# Editing a nanobody against a coiled-coil protein

We begin with a nanobody that lies along the helices of its target, a coiled coil domain-containing protein from unclassified Planctomycetota.

Target sequence: MAQQKEKYQKDAESTLDYLRNKIEDLQAKAEQAGTDTKARYNEIIEGLRKKQGEAQEKLNDLKSKSADAWEDVKSGMDAALENLKNSYSDAVSHFKSFSHEHEDGR

Starting nanobody: EVQLQASGGGLVQAGGSLRLSCAASRSFFSFFDVGWYRQAPGKQRELVASIEAGVITEYPDSVKGRFAISRDNAENTVYLQMNSLKPEDTAVYYCNTERSSREDFWGQGTQVTVSS

Residues are numbered sequentially along each chain, not by an antibody scheme. Every structure here, and every gain, loss or tie, comes from computation rather than measurement.

The binder's CDR1 loop makes most of the initial contacts. Its Arg26 and Ser27 meet target Asp11, its Phe28, Phe31 and Phe32 gather around target Thr15, and its Asp33 bonds with target Tyr18 and Lys22. From CDR2, Ala53 and Ile56 reach the surface around target Val92.

Each mutant is built on the best design so far, the reference, and compared with it.

## 1. Position 28

F28G ranks far worse, and the reference stays. The binder's Phe28, in CDR1, nestles among target Tyr8, Asp11, Ala12, Thr15 and Leu81. With glycine, the nanobody cannot be placed reliably, which suggests that the ring anchors it between the helices.

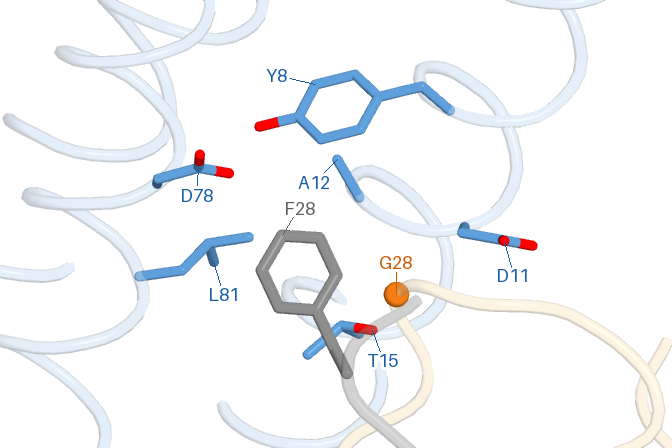
F28G, laid onto the earlier pose near target Tyr8, Thr15 and Leu81, with the old side chain gray, the new residue orange and target residues blue. The close-ups each come from a single predicted structure, whose polar contacts are dashed; only those that persist from model to model count as bonds in the text.

## 2. Position 99

R99G outperforms the reference in silico and replaces it. The binder's Arg99, in CDR3, has no consistent partner, and glycine only grazes target Tyr18. The contacts explain little, though shedding a long, positively charged side chain may help the loop settle.

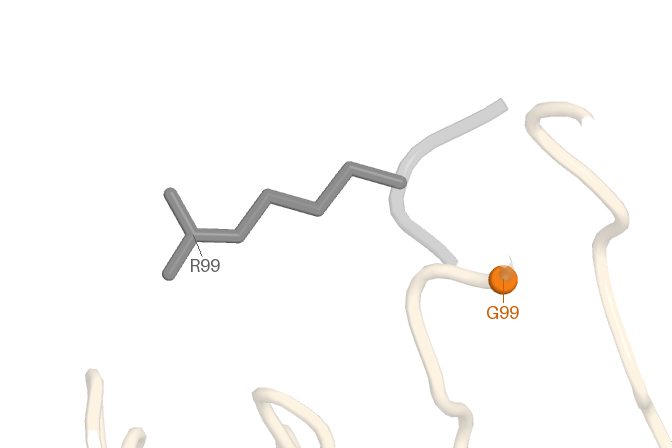
R99G, with the old binder laid onto the new pose and no target residue near enough to draw.

## 3. Positions 55 and 104

Together, V55G and D104Q are predicted to improve binding, and both are carried forward. In CDR2, Val55 brushes target Ser89 and Ser93, whereas glycine makes no lasting contact. Position 104, in CDR3, has no regular partner before or after.

The larger change is nearby. The binder's Ala53 loosens its hold on target Tyr88, Ser89 and Val92, while its Glu52 gains a salt bridge to Lys22 and a hydrogen bond to Tyr88. That exchange may explain the gain, but we cannot credit either edit alone.

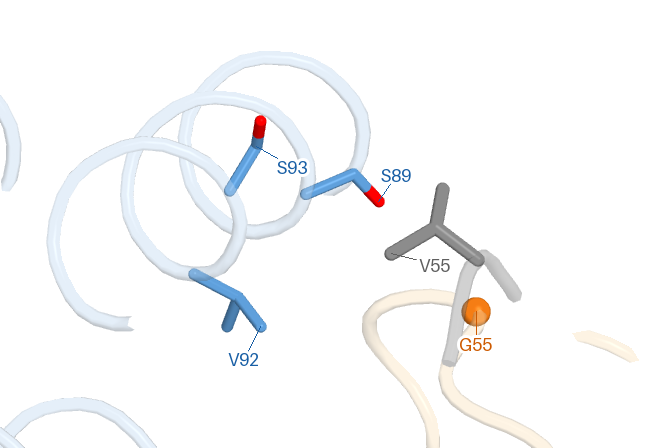
V55G beside target Ser89, Val92 and Ser93.

## 4. Position 28

With F28I, the design ranks far worse and is set aside. Phenylalanine's contacts around target Tyr8 and Leu81 give way to an uncertain binding pose. Isoleucine is hydrophobic too, so the site seems to need the reach or flatness of a ring.

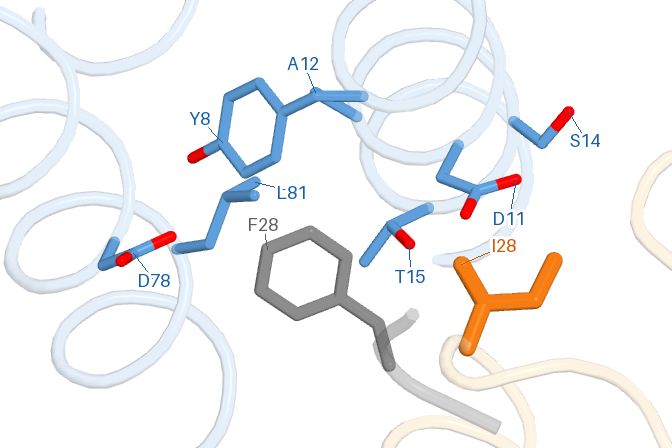
F28I near target Tyr8, Ala12, Thr15 and Leu81.

## 5. Positions 27 and 53

S27V with A53D underperforms in silico, so neither is kept. In CDR1, Val27 retains serine's packing and backbone hydrogen bond with target Asp11. In CDR2, Asp53 turns alanine's glancing contacts into a salt bridge with target Lys85 and packing against Tyr88. However, the binder's Glu52 loses Lys22 and Tyr88. The trade may be unfavorable, although the two edits cannot be separated.

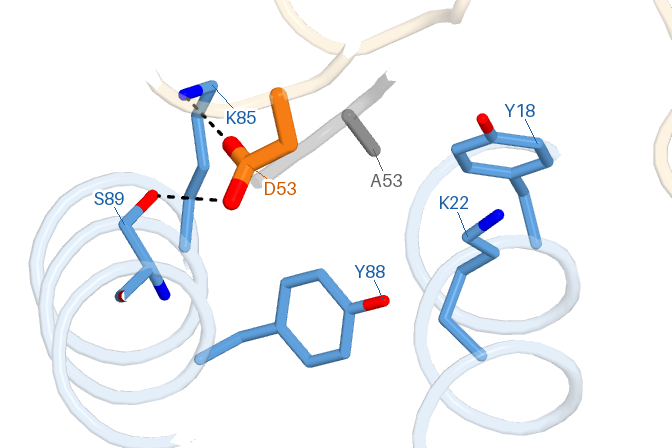
A53D among target Tyr18, Lys22, Lys85 and Tyr88.

## 6. Position 26

R26Y is predicted to impair binding severely and is dropped. The binder's Arg26 hydrogen-bonds to target Ser14, Thr15 and the backbone of Asp11. Tyrosine keeps the Thr15 and Asp11 bonds and rests against Asp11, but loses Ser14. Arginine's flexible reach, and its positive charge near an aspartate, probably suit this polar patch better.

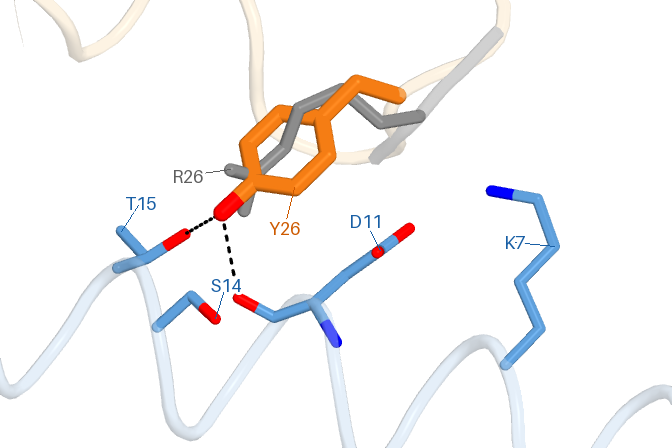
R26Y beside target Asp11, Ser14 and Thr15.

## 7. Position 100

S100N ranks about level, leaving the reference in place. The binder's Ser100, in CDR3, lies against target Ser14 and hydrogen-bonds through its backbone to Asn21. Asparagine preserves both and adds a bond to the Ser14 backbone, perhaps only replacing one with water.

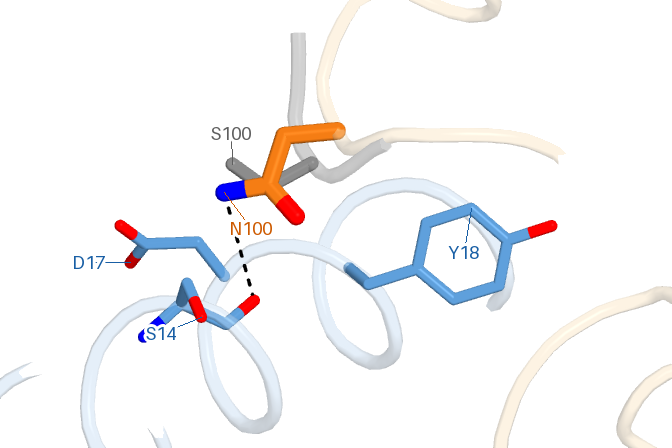
S100N near target Ser14, Asp17 and Tyr18.

## 8. Position 32

F32Q ranks far below the reference and is discarded. The binder's Phe32 covers target Thr15 and Tyr18, while glutamine reaches only Tyr18. The binder's Glu52 also loses its partners. A polar amide is plausibly a poor substitute on this nonpolar contact surface.

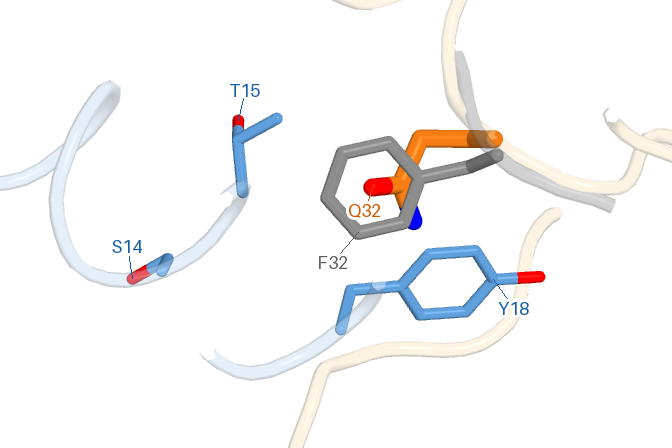
F32Q beside target Ser14, Thr15 and Tyr18.

## 9. Position 98

E98R leaves predicted binding essentially unchanged and is not adopted. The binder's Glu98, in CDR3, leans against target Tyr18, whereas arginine bonds to it through the backbone. Elsewhere, binder Asp33 loses a hydrogen bond to Tyr18, Glu52 lets go of Lys22, and Phe31 gains Leu19. Charge at position 98 appears to matter little.

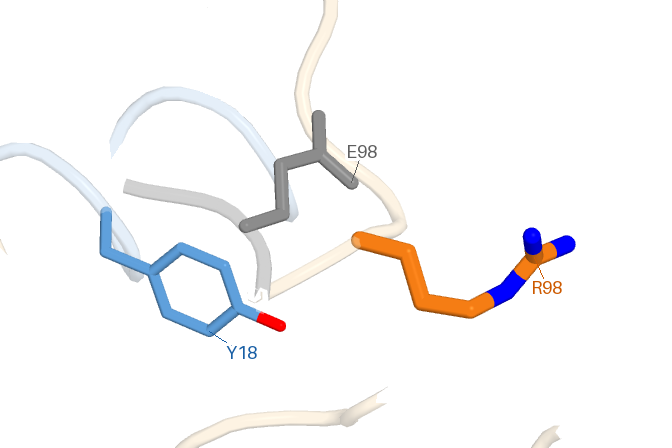
E98R next to target Tyr18.

## 10. Positions 28 and 33

The pairing of F28T and D33W underperforms heavily in silico, and the reference stands. Thr28 touches target Asp11 and hydrogen-bonds to Thr15, but abandons Tyr8, Ala12 and Leu81. Trp33 keeps the backbone bond to target Tyr18 while losing aspartate's side-chain bond to it and the salt bridge to Lys22. Losing the ring fits the earlier results at position 28, but either edit could contribute.

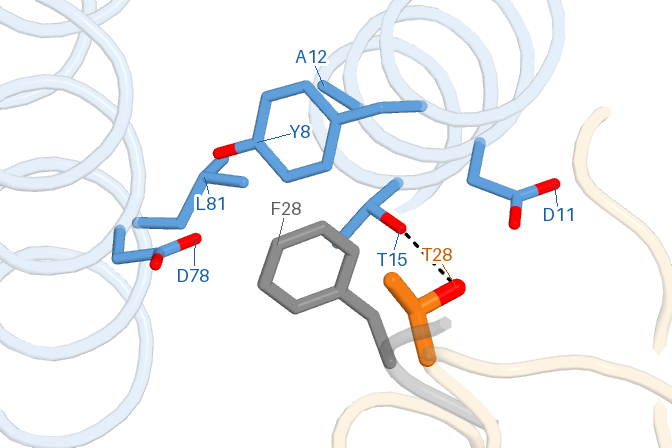
F28T among target Tyr8, Asp11, Thr15 and Leu81.

## 11. Position 99

G99D ties with the reference, which we keep. Like glycine, aspartate only skims target Tyr18. The earlier gain here therefore seems to come from removing arginine, with no special need for glycine.

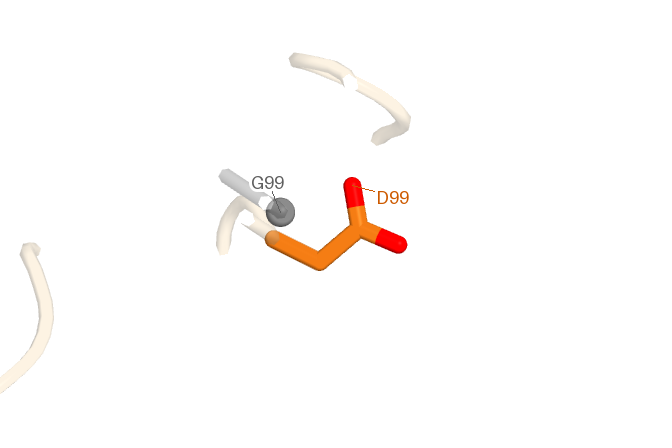
G99D, with no target residue close enough to show.

## 12. Position 52

E52Q is predicted to impair binding and goes no further. The binder's Glu52 rests against target Lys22 and Tyr88, forming a salt bridge with the lysine and a hydrogen bond with the tyrosine. Glutamine, similar in size but neutral, holds neither. The negative charge probably secures this contact.

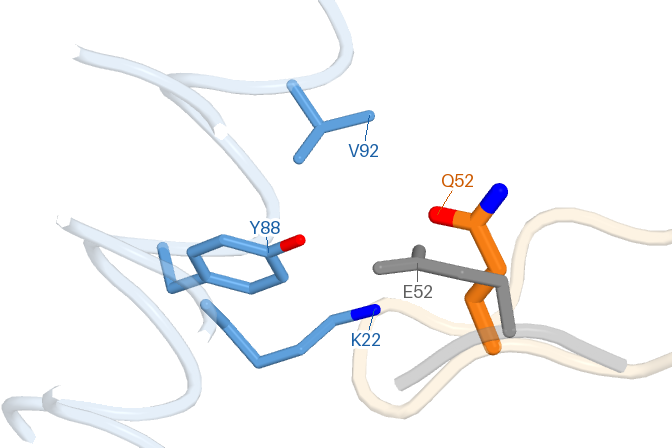
E52Q near target Lys22, Tyr88 and Val92.

## 13. Position 30

For S30D, the ranking hardly moves and the reference is retained. In CDR1, serine just brushes target Lys85. Aspartate forms a salt bridge with it, but also approaches the like-charged target Glu82, and binder Glu52 loses its contacts. These effects may cancel.

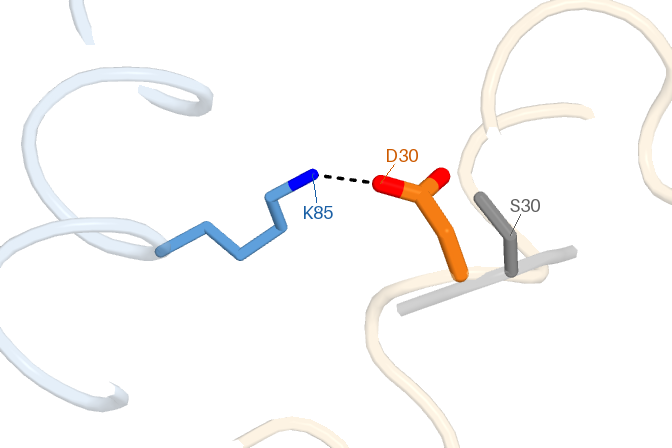
S30D beside target Lys85.

## 14. Position 28

F28Y performs on a par with the reference in silico and is not carried forward. Tyrosine keeps phenylalanine's contacts with target Tyr8, Ala12, Thr15 and Leu81, trades Asp11 for Asp78, and hydrogen-bonds to Tyr8 and Asp78. Set beside glycine and isoleucine, this points to the aromatic ring as the important feature, with the hydroxyl bringing no net gain.

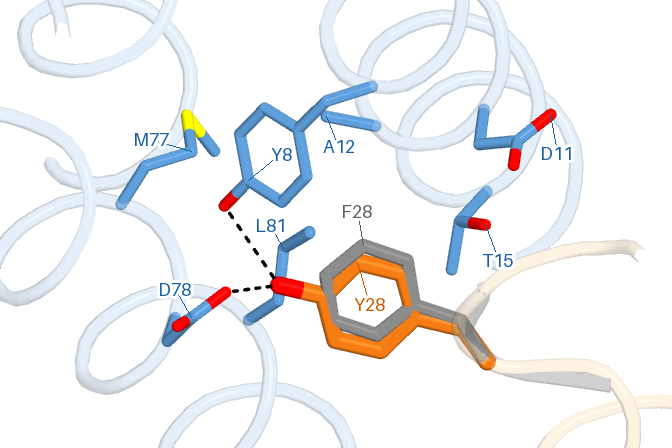
F28Y among target Tyr8, Thr15, Asp78 and Leu81.

## 15. Position 32

F32L ranks about the same, so phenylalanine stays. Leucine holds target Tyr18 and loses Thr15, while binder Ala53 settles against Tyr18 and Tyr88. Glutamine also lost Thr15 and fared much worse, so hydrophobic character seems more important here than that contact or a ring.

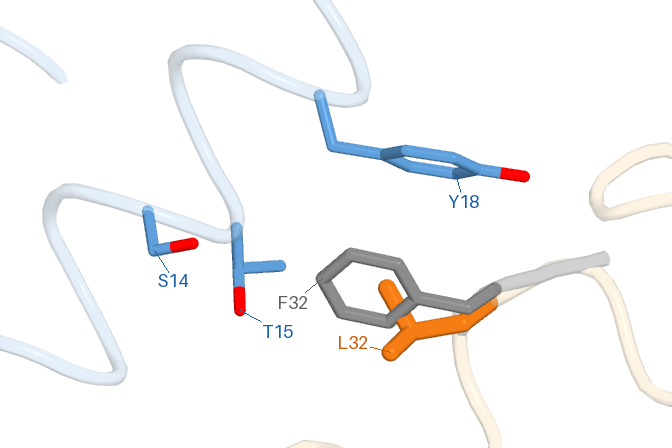
F32L beside target Thr15 and Tyr18.

## 16. Position 31

A large drop in predicted binding follows F31L, and the reference is unchanged. The binder's Phe31 spans target Thr15, Leu81, Glu82 and Lys85, while leucine retains only Lys85. It apparently cannot stand in for the ring across the two helices.

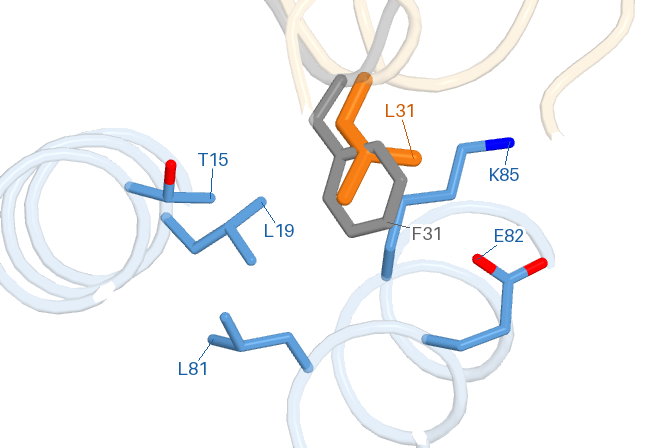
F31L near target Thr15, Leu81, Glu82 and Lys85.

## 17. Position 31

F31S ranks better and becomes the reference. Serine gives up phenylalanine's contacts and sits against target Leu19 instead. The binder's Arg71 also moves away from the like-charged target Lys85.

Lost packing alone, then, cannot explain the leucine result. A small side chain may allow a fit that leucine obstructs, but the contacts do not settle the matter.

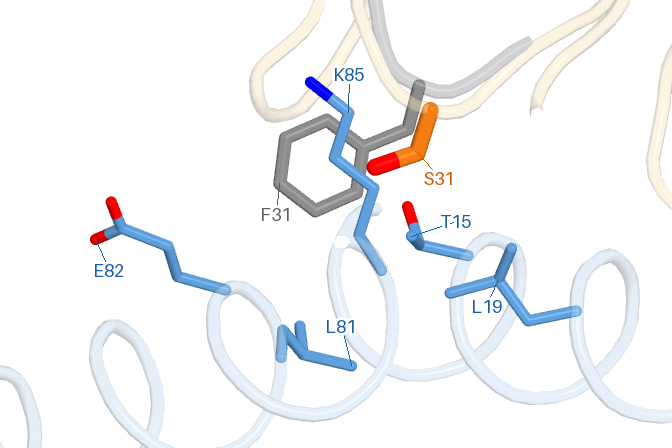
F31S near target Thr15, Leu19, Leu81 and Lys85.

## 18. Position 56

I56L makes no appreciable difference in silico and is not kept. In CDR2, isoleucine contacts target Val92, whereas leucine shifts to Lys96. Binder Arg71 returns to the vicinity of target Lys85 without an evident penalty, so relieving that repulsion is unlikely to be the whole story behind F31S.

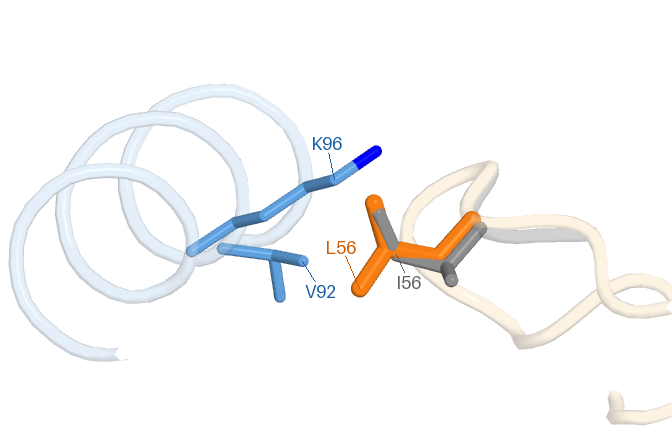
I56L beside target Val92 and Lys96.

## What this target wants

The best design carries F31S, V55G, R99G and D104Q. It ranks far better than the start, and its interface is predicted with confidence.

Final nanobody: EVQLQASGGGLVQAGGSLRLSCAASRSFFSSFDVGWYRQAPGKQRELVASIEAGGITEYPDSVKGRFAISRDNAENTVYLQMNSLKPEDTAVYYCNTEGSSREQFWGQGTQVTVSS

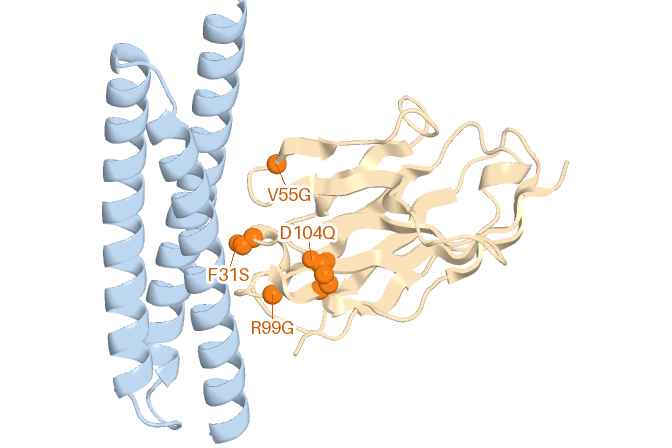
The final complex, with the target pale blue, the binder pale orange and the side chains that differ from the start as orange spheres.

The predictions favor an interface carried by CDR1. Binder position 28 needs an aromatic ring, phenylalanine or tyrosine, between target Tyr8, Thr15 and Leu81. Position 32 suits a hydrophobic side chain against target Tyr18, and position 26 prefers arginine to tyrosine near target Asp11 and Ser14. At position 31, serine beside target Leu19 does best of the residues tried.

Around target Lys22, the models favor acidic partners. Binder Glu52 outperforms glutamine, although some mutants lose its salt bridge without a net cost. Asp33 also pairs with Lys22, but is never edited alone. In CDR3, binder Glu98, Ser100 and Arg102 meet target Tyr18, Asn21 and Asp25, respectively, and positions 98 and 100 tolerate the substitutions tried, as does position 56 in CDR2.

The predictions argue against glycine or isoleucine at 28, leucine at 31, glutamine at 32 or 52, and arginine at 99. They also caution against judging an edit by one new hydrogen bond or salt bridge, since several such additions bring no computed gain.